# Minibinder mutations against a Bacteroidota pyrophosphatase

The target is a putative manganese-dependent inorganic pyrophosphatase from Bacteroidota.

Target sequence: MKKREPVSNIMTNKVYSVQENAPLQEVVALFRKHKIRHIPVLDGNKVSGIISRTDINRLTFGALFENQEGADEAVLEILTVPQVMTGKPKMVNSNDSIRDVAEIFANEEFHALPVVDGEELKGIVTTTDIIKYMLEQY

Starting binder: HKSIEDMTLEELIELAIERYAEKEILEAEDPEEALEELKKEYPELTERFERVFDRVLEERANQ

Co-folded model of the target and the binder:
Amino acid sequence: MKKREPVSNIMTNKVYSVQENAPLQEVVALFRKHKIRHIPVLDGNKVSGIISRTDINRLTFGALFENQEGADEAVLEILTVPQVMTGKPKMVNSNDSIRDVAEIFANEEFHALPVVDGEELKGIVTTTDIIKYMLEQY
Amino acid sequence: HKSIEDMTLEELIELAIERYAEKEILEAEDPEEALEELKKEYPELTERFERVFDRVLEERANQ
Repeated sequence: MKKREPVSNIMTNKVYSVQENAPLQEVVALFRKHKIRHIPVLDGNKVSGIISRTDINRLTFGALFENQEGADEAVLEILTVPQVMTGKPKMVNSNDSIRDVAEIFANEEFHALPVVDGEELKGIVTTTDIIKYMLEQY
Repeated sequence: HKSIEDMTLEELIELAIERYAEKEILEAEDPEEALEELKKEYPELTERFERVFDRVLEERANQ
């Protein structure tokens, strides 16, 4: 059995996040600017939700990132972050093991998890991070 | 059918990779393009991605 290596060793430290009261246009802008698929949502310092690129695509029937039209922009002005996000997201602590994360990804439909210390967001761990970790072992 | 608790870390990671690839292929507008993108990003995993692709297509044909 391998030693228990903490998830903080492999997680993505530079996390793009938004506050619950941020306009949804900010979320879209982050997805357009960065090669990311998930954005944690904060209520102050506390993680309160997560939004995926797929969540945004459903609002626009998949067209938003390829085509921009006024109707798509109007939908973003009507909806709020809490209305779109997954609330009470599955999370892990920075001291949890890579095995704990692998078990979640193997057993669940989640491919990204916020990593916290107490209530404070420290990073995000993804299946991509797990792949990179595995490849480094060979 | 081995339970999660009995799997090694390597087995869990392999399963997580397969579920990730399966999702990418199933949700893609063009599954063949999705496979090629996975192989381009992680060429070391080409055989795994191809097995997942074949399995997904076979399961759809058996519906």

All structures and effects on binding are a prediction model's presumably reasonable guesses, not measurements.

## Trial 1: Y20W/K23D

In binder helix 1, Y20 hydrogen-bonds to target R37 and rests on T127, while K23 lies against target H111. Y20W/K23D makes predicted binding stronger and becomes the template. W20 spreads across target H111, T127, T128 and I131, and D23 hydrogen-bonds to H111. The broader ring, the new bond or both may outweigh a backbone hydrogen bond lost between binder I4 and target R99.

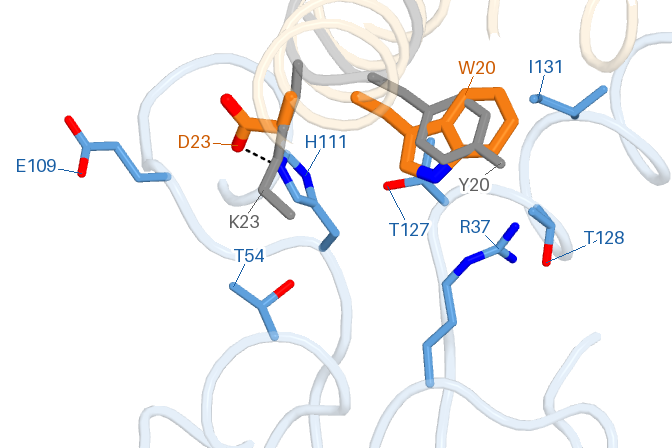
Y20W/K23D, with old side chains gray, new ones orange, and target residues including R37, H111, T127 and I131 blue. Only one of the repeated predictions is pictured each time, with dashes for its possible hydrogen bonds; a bond that most other predictions lack is treated as absent in the text.

## Trial 2: M7K/R19A

The backbone of binder loop residue M7 hydrogen-bonds to target R99, and R19 in helix 1 bonds to the backbone of target A106. Carrying M7K/R19A, the binder is essentially unchanged in predicted binding, so the template stays. K7 keeps the backbone bond, which needs no particular side chain. A19 loses its bond and only grazes target H111, suggesting that the arginine contributes little.

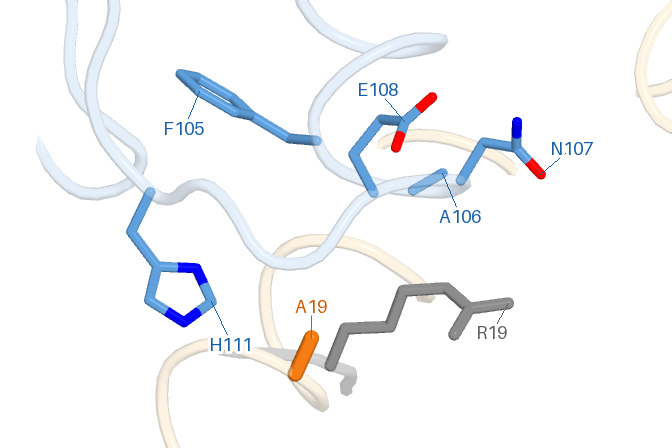
R19A near target A106, E108 and H111.

## Trial 3: I4T

I4, in the binder's opening loop, sits against target E103 and N107. I4T is expected to improve binding and is kept. Threonine preserves the packing and hydrogen-bonds to both residues, while the backbone of binder E5 gains a bond to E103. A hydroxyl probably suits this polar patch better than bare hydrocarbon.

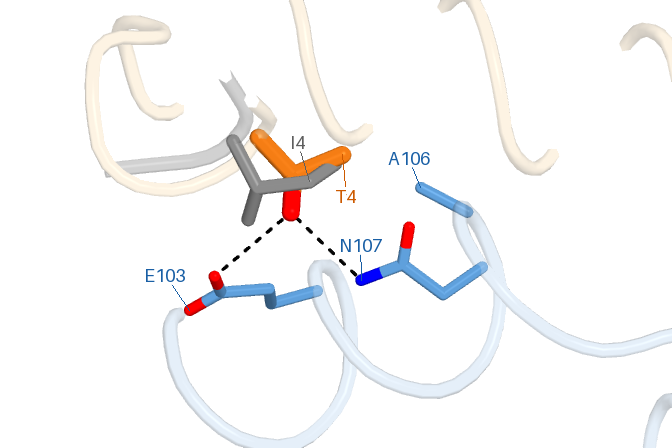
I4T beside target E103 and N107.

## Trial 4: E27A/E29Y

Binder E27, at the end of helix 1, hydrogen-bonds to target T54; E29 in the following loop has no lasting contact. The E27A/E29Y change helps modelled binding and joins the template. A27 rests on T54, Y29 meets target E66 through packing and a backbone hydrogen bond, and binder E41 gains a salt bridge to target R37. Shedding negative charge near E66 may also help, though neither mutation is tested alone.

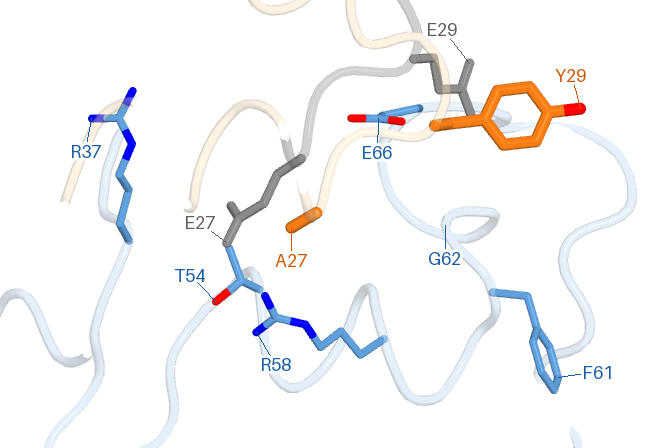
E27A/E29Y with target T54, R58 and E66.

## Trial 5: A28Q/E41R

Binder loop residue A28 brushes target E66, and E41 in helix 2 pairs with target R37. In the A28Q/E41R variant, predicted recognition of the target is far poorer than in the template, which is retained. Q28 finds no stable partner, and R41 puts a positive charge beside R37. Turning attraction into repulsion is a likely cause, although Q28 could contribute.

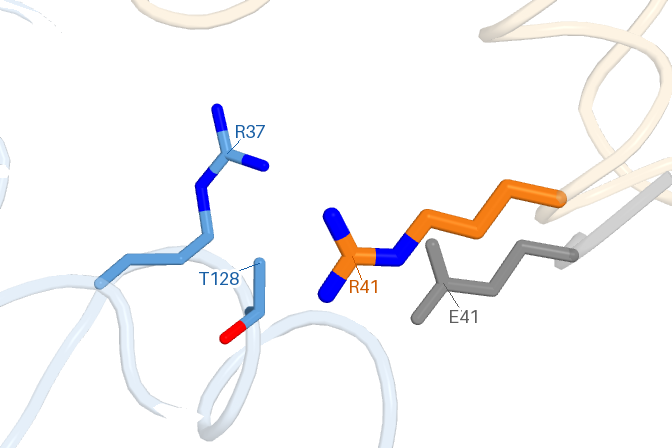
E41R near target R37 and T128.

## Trial 6: A16I/E44M

A16 in binder helix 1 faces target F105, and loop residue E44 touches target L135. A16I/E44M makes computed binding much weaker and is dropped. M44 still touches L135. I16 reaches target A102, F105, A106 and T127, but binder R19 loses its packing against A106, and W20 against target H111 and T127. The bulky, branched isoleucine may wedge the helix away from the surface.

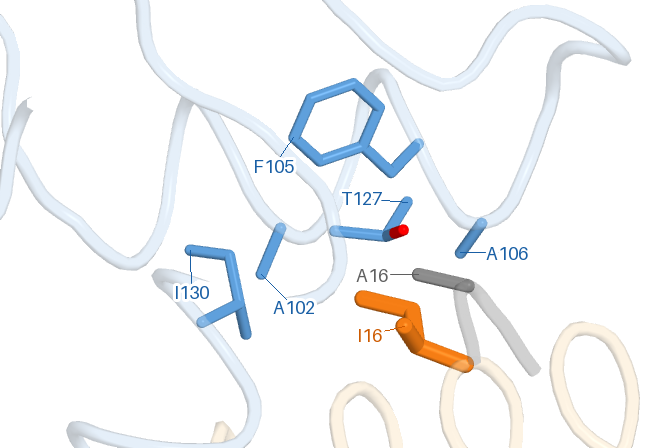
A16I among target A102, F105, A106 and T127.

## Trial 7: Y42A/E44W

In the binder loop after helix 2, Y42 contacts target I131 and E44 contacts target L135. Carrying Y42A/E44W, the binder is severely impaired in predicted binding, and the template stands. The complex cannot be placed reliably, so no new contacts can be read. Losing the ring at 42, adding bulk at 44 or both could be responsible.

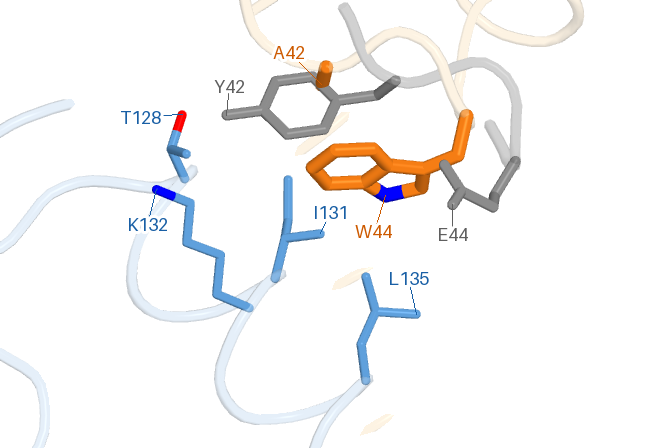
Y42A/E44W with target I131, K132 and L135.

## Trial 8: I17A/Y42F

I17 in binder helix 1 touches target I131 and M134, and binder Y42 also leans on I131. I17A/Y42F is expected to improve binding and is carried forward. A17 retains only I131, while F42 covers target T128, I131, K132 and L135. Binder I13 now reaches I131 too, and binder E10 touches M134 and hydrogen-bonds to target Y138. Removing bulk and a hydroxyl together may let the binder settle more snugly on this target helix.

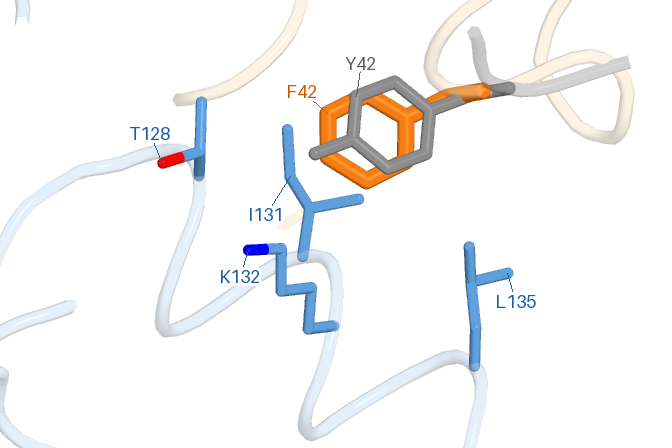
Y42F against target T128, I131, K132 and L135.

## Trial 9: L12V/E14P/F42L

In binder helix 1, L12 contacts target R99, A102 and E103, and E14 touches target M134. Binder F42 covers the patch around target I131. The L12V/E14P/F42L change badly hurts predicted binding and is discarded. No dependable bound arrangement emerges, so contacts cannot explain the loss. Proline may disrupt the helix, and the smaller side chains at 12 and 42 may leave gaps.

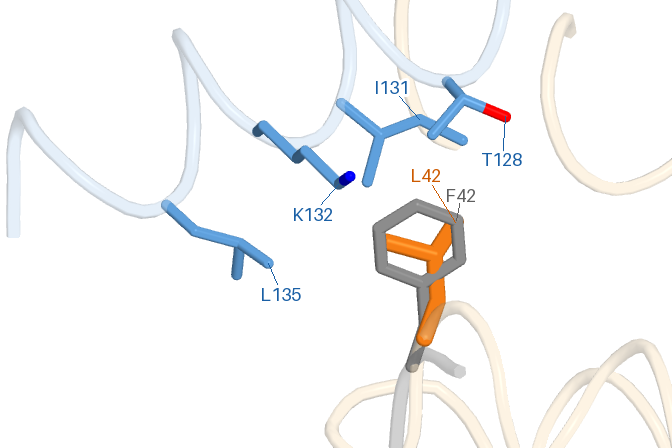
F42L with target T128, I131, K132 and L135.

## Trial 10: L12S/D23Q

Binder L12 spans target R99, A102 and E103, and D23 hydrogen-bonds to target H111. In the L12S/D23Q variant, modelled recognition is poorer than in the template, which stays. S12 reaches only A102, and Q23 touches H111 without the bond. Binder E24 and Y29 also lose hydrogen bonds to target T54 and E66, respectively. Reduced nonpolar packing and the missing negative charge are both plausible causes.

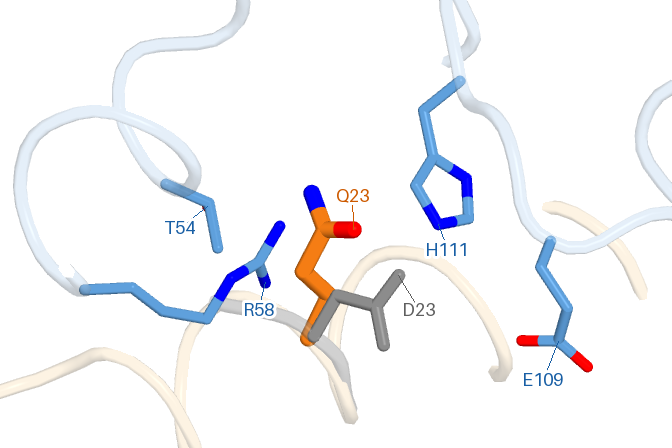
D23Q near target T54, R58 and H111.

## Trial 11: E33K

E33 in binder helix 2 lies near target E66, another negative charge. E33K makes predicted binding no different to speak of and is not adopted. K33 forms no persistent contact. The original repulsion is probably weak, perhaps because water screens it.

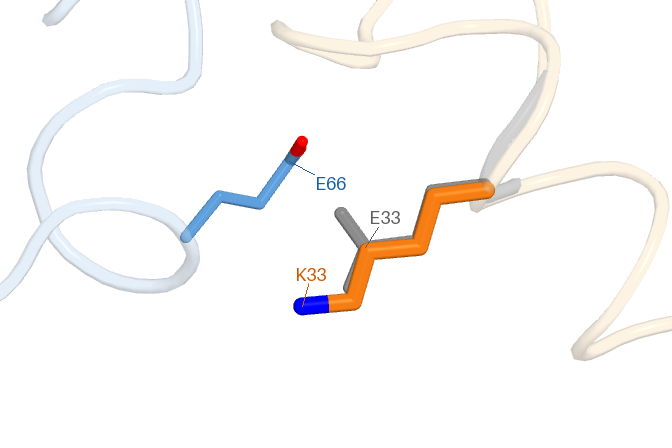
E33K and target E66.

## Trial 12: D6E/L26D/L57M

Binder D6 in the opening loop, L26 in helix 1 and L57 in helix 3 all lack stable target contacts. Carrying D6E/L26D/L57M, the binder is improved in predicted binding and becomes the template. D26 forms a salt bridge with target R58, while E6 and M57 remain unengaged. Among other shifts, binder D23 moves its hydrogen bond from target H111 to T54, binder E24 loses its own bond to T54, and the backbone of binder T4 bonds to target R99. The new charge pair is the likeliest explanation, but it is not isolated.

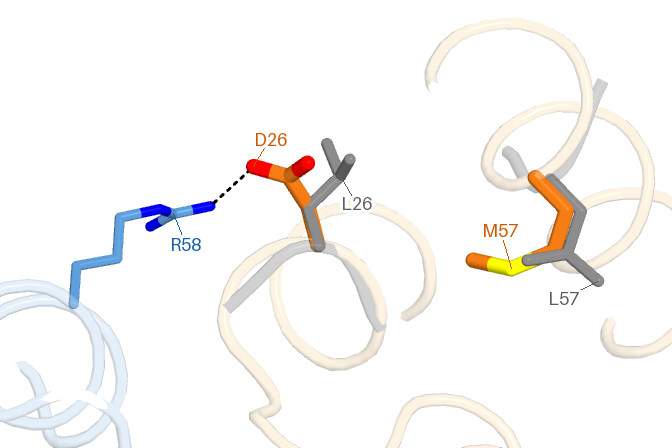
L26D and L57M, shown with target R58.

## Trial 13: I13V/E33A

I13 in binder helix 1 nestles against target I130, I131 and M134, and binder E33 remains near target E66. I13V/E33A is expected to leave binding about as is, and the template is unchanged. Valine keeps the same partners, suggesting that a slightly smaller nonpolar group suffices. A33 has no firm contact, and removing the acid again brings no evident gain.

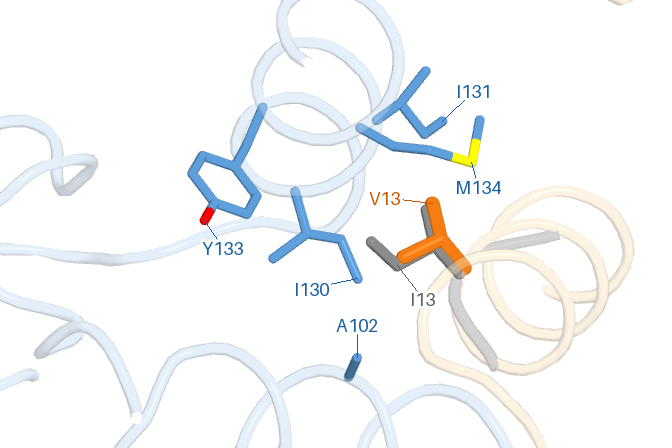
I13V against target I130, I131 and M134.

## Trial 14: L9F/I13V

L9, early in binder helix 1, touches target R99, while I13 occupies the nonpolar patch around target I130. The L9F/I13V change is roughly neutral for computed binding and is set aside. V13 again keeps its partners, and F9 reaches target K3, I98, R99, A102, Y133 and M134. The wider footprint may be offset by losses, as binder T4 gives up its bond to R99 and binder E14 its contact with M134.

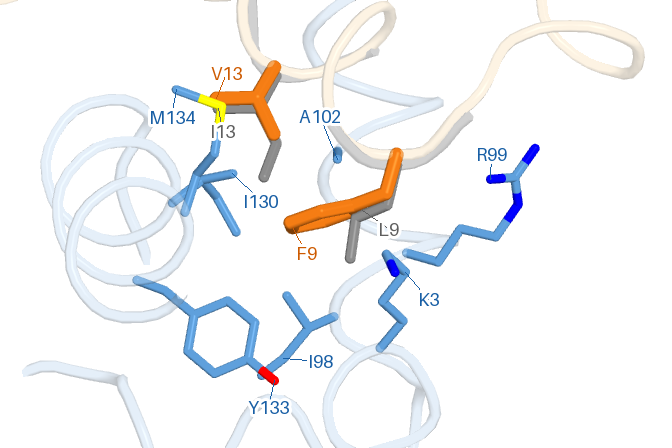
L9F/I13V with target I98, R99, Y133 and M134.

## Trial 15: L9I/E10D

Binder L9 rests on target R99, and its helix neighbor E10 touches target M134 and hydrogen-bonds to Y138. In the L9I/E10D variant, predicted recognition about equals that of the template, which is kept. I9 adds target I98, while the shorter D10 no longer reaches Y138. These effects may cancel, or both may be minor.

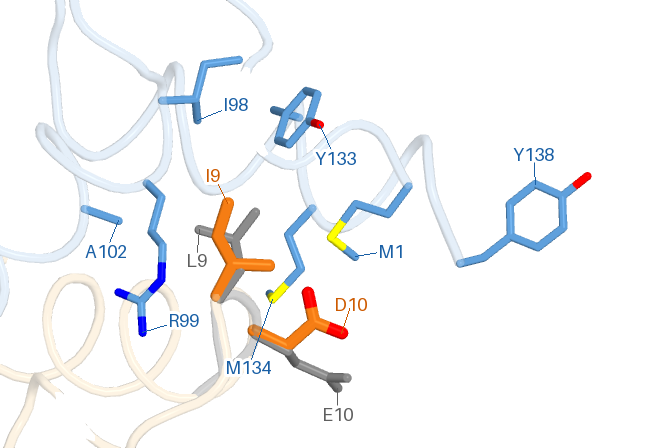
L9I/E10D near target I98, R99, M134 and Y138.

## Trial 16: Y29F/E44H

In the binder's loops, Y29 touches target Q68 and makes a backbone hydrogen bond to E66, and E44 lies on target L135. Y29F/E44H makes predicted binding weaker and is not retained. Both new residues keep those contacts, and F29 adds target F61, so local packing does not explain the decline. It may be indirect: binder E24 loses its salt bridge to target R37, and binder E10 and D23 lose packing against target Y138 and T54, respectively.

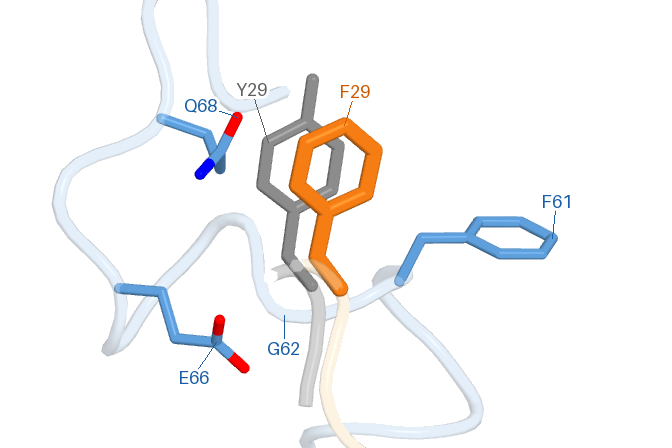
Y29F with target F61, E66 and Q68.

## The final design

The best design is the template from trial 12, predicted to bind far better than the start. It carries I4T/D6E/I17A/Y20W/K23D/L26D/E27A/E29Y/Y42F/L57M.

Final binder: HKSTEEMTLEELIELAAERWAEDEIDAAYDPEEALEELKKEFPELTERFERVFDRVMEERANQ

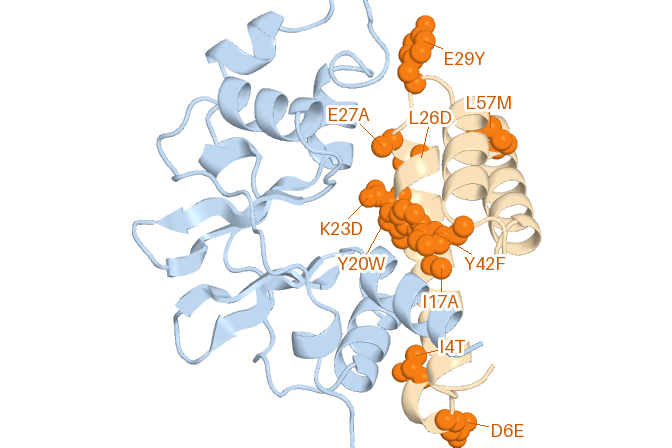
The final complex, with the target pale blue, the binder pale orange and side chains that differ from the start as orange spheres.

## What this target wants from a binder

The predictions favor a nonpolar face on binder helix 1, with leucine at 12, isoleucine or valine at 13, and small residues at 16 and 17. Aromatic rings at binder 20 and 42, here tryptophan and phenylalanine, cover the surface around target T128 and I131.

Around that core, they favor polar partners: threonine at binder 4 for target E103 and N107, acids at 23 and 26 for target R58, and acids at 24 and 41 for target R37. Alanine at 27 with tyrosine at 29 suits the region around target T54 and E66. Binder positions 7, 9, 19 and 33 tolerate the substitutions tried.

The predictions argue against bulk at binder 16, proline within helix 1, a positive charge facing target R37, and smaller side chains than leucine at 12 or phenylalanine at 42. Every variant replacing binder E44 also fares worse. All of these cautions come from combined mutations, so the share of each position remains an inference.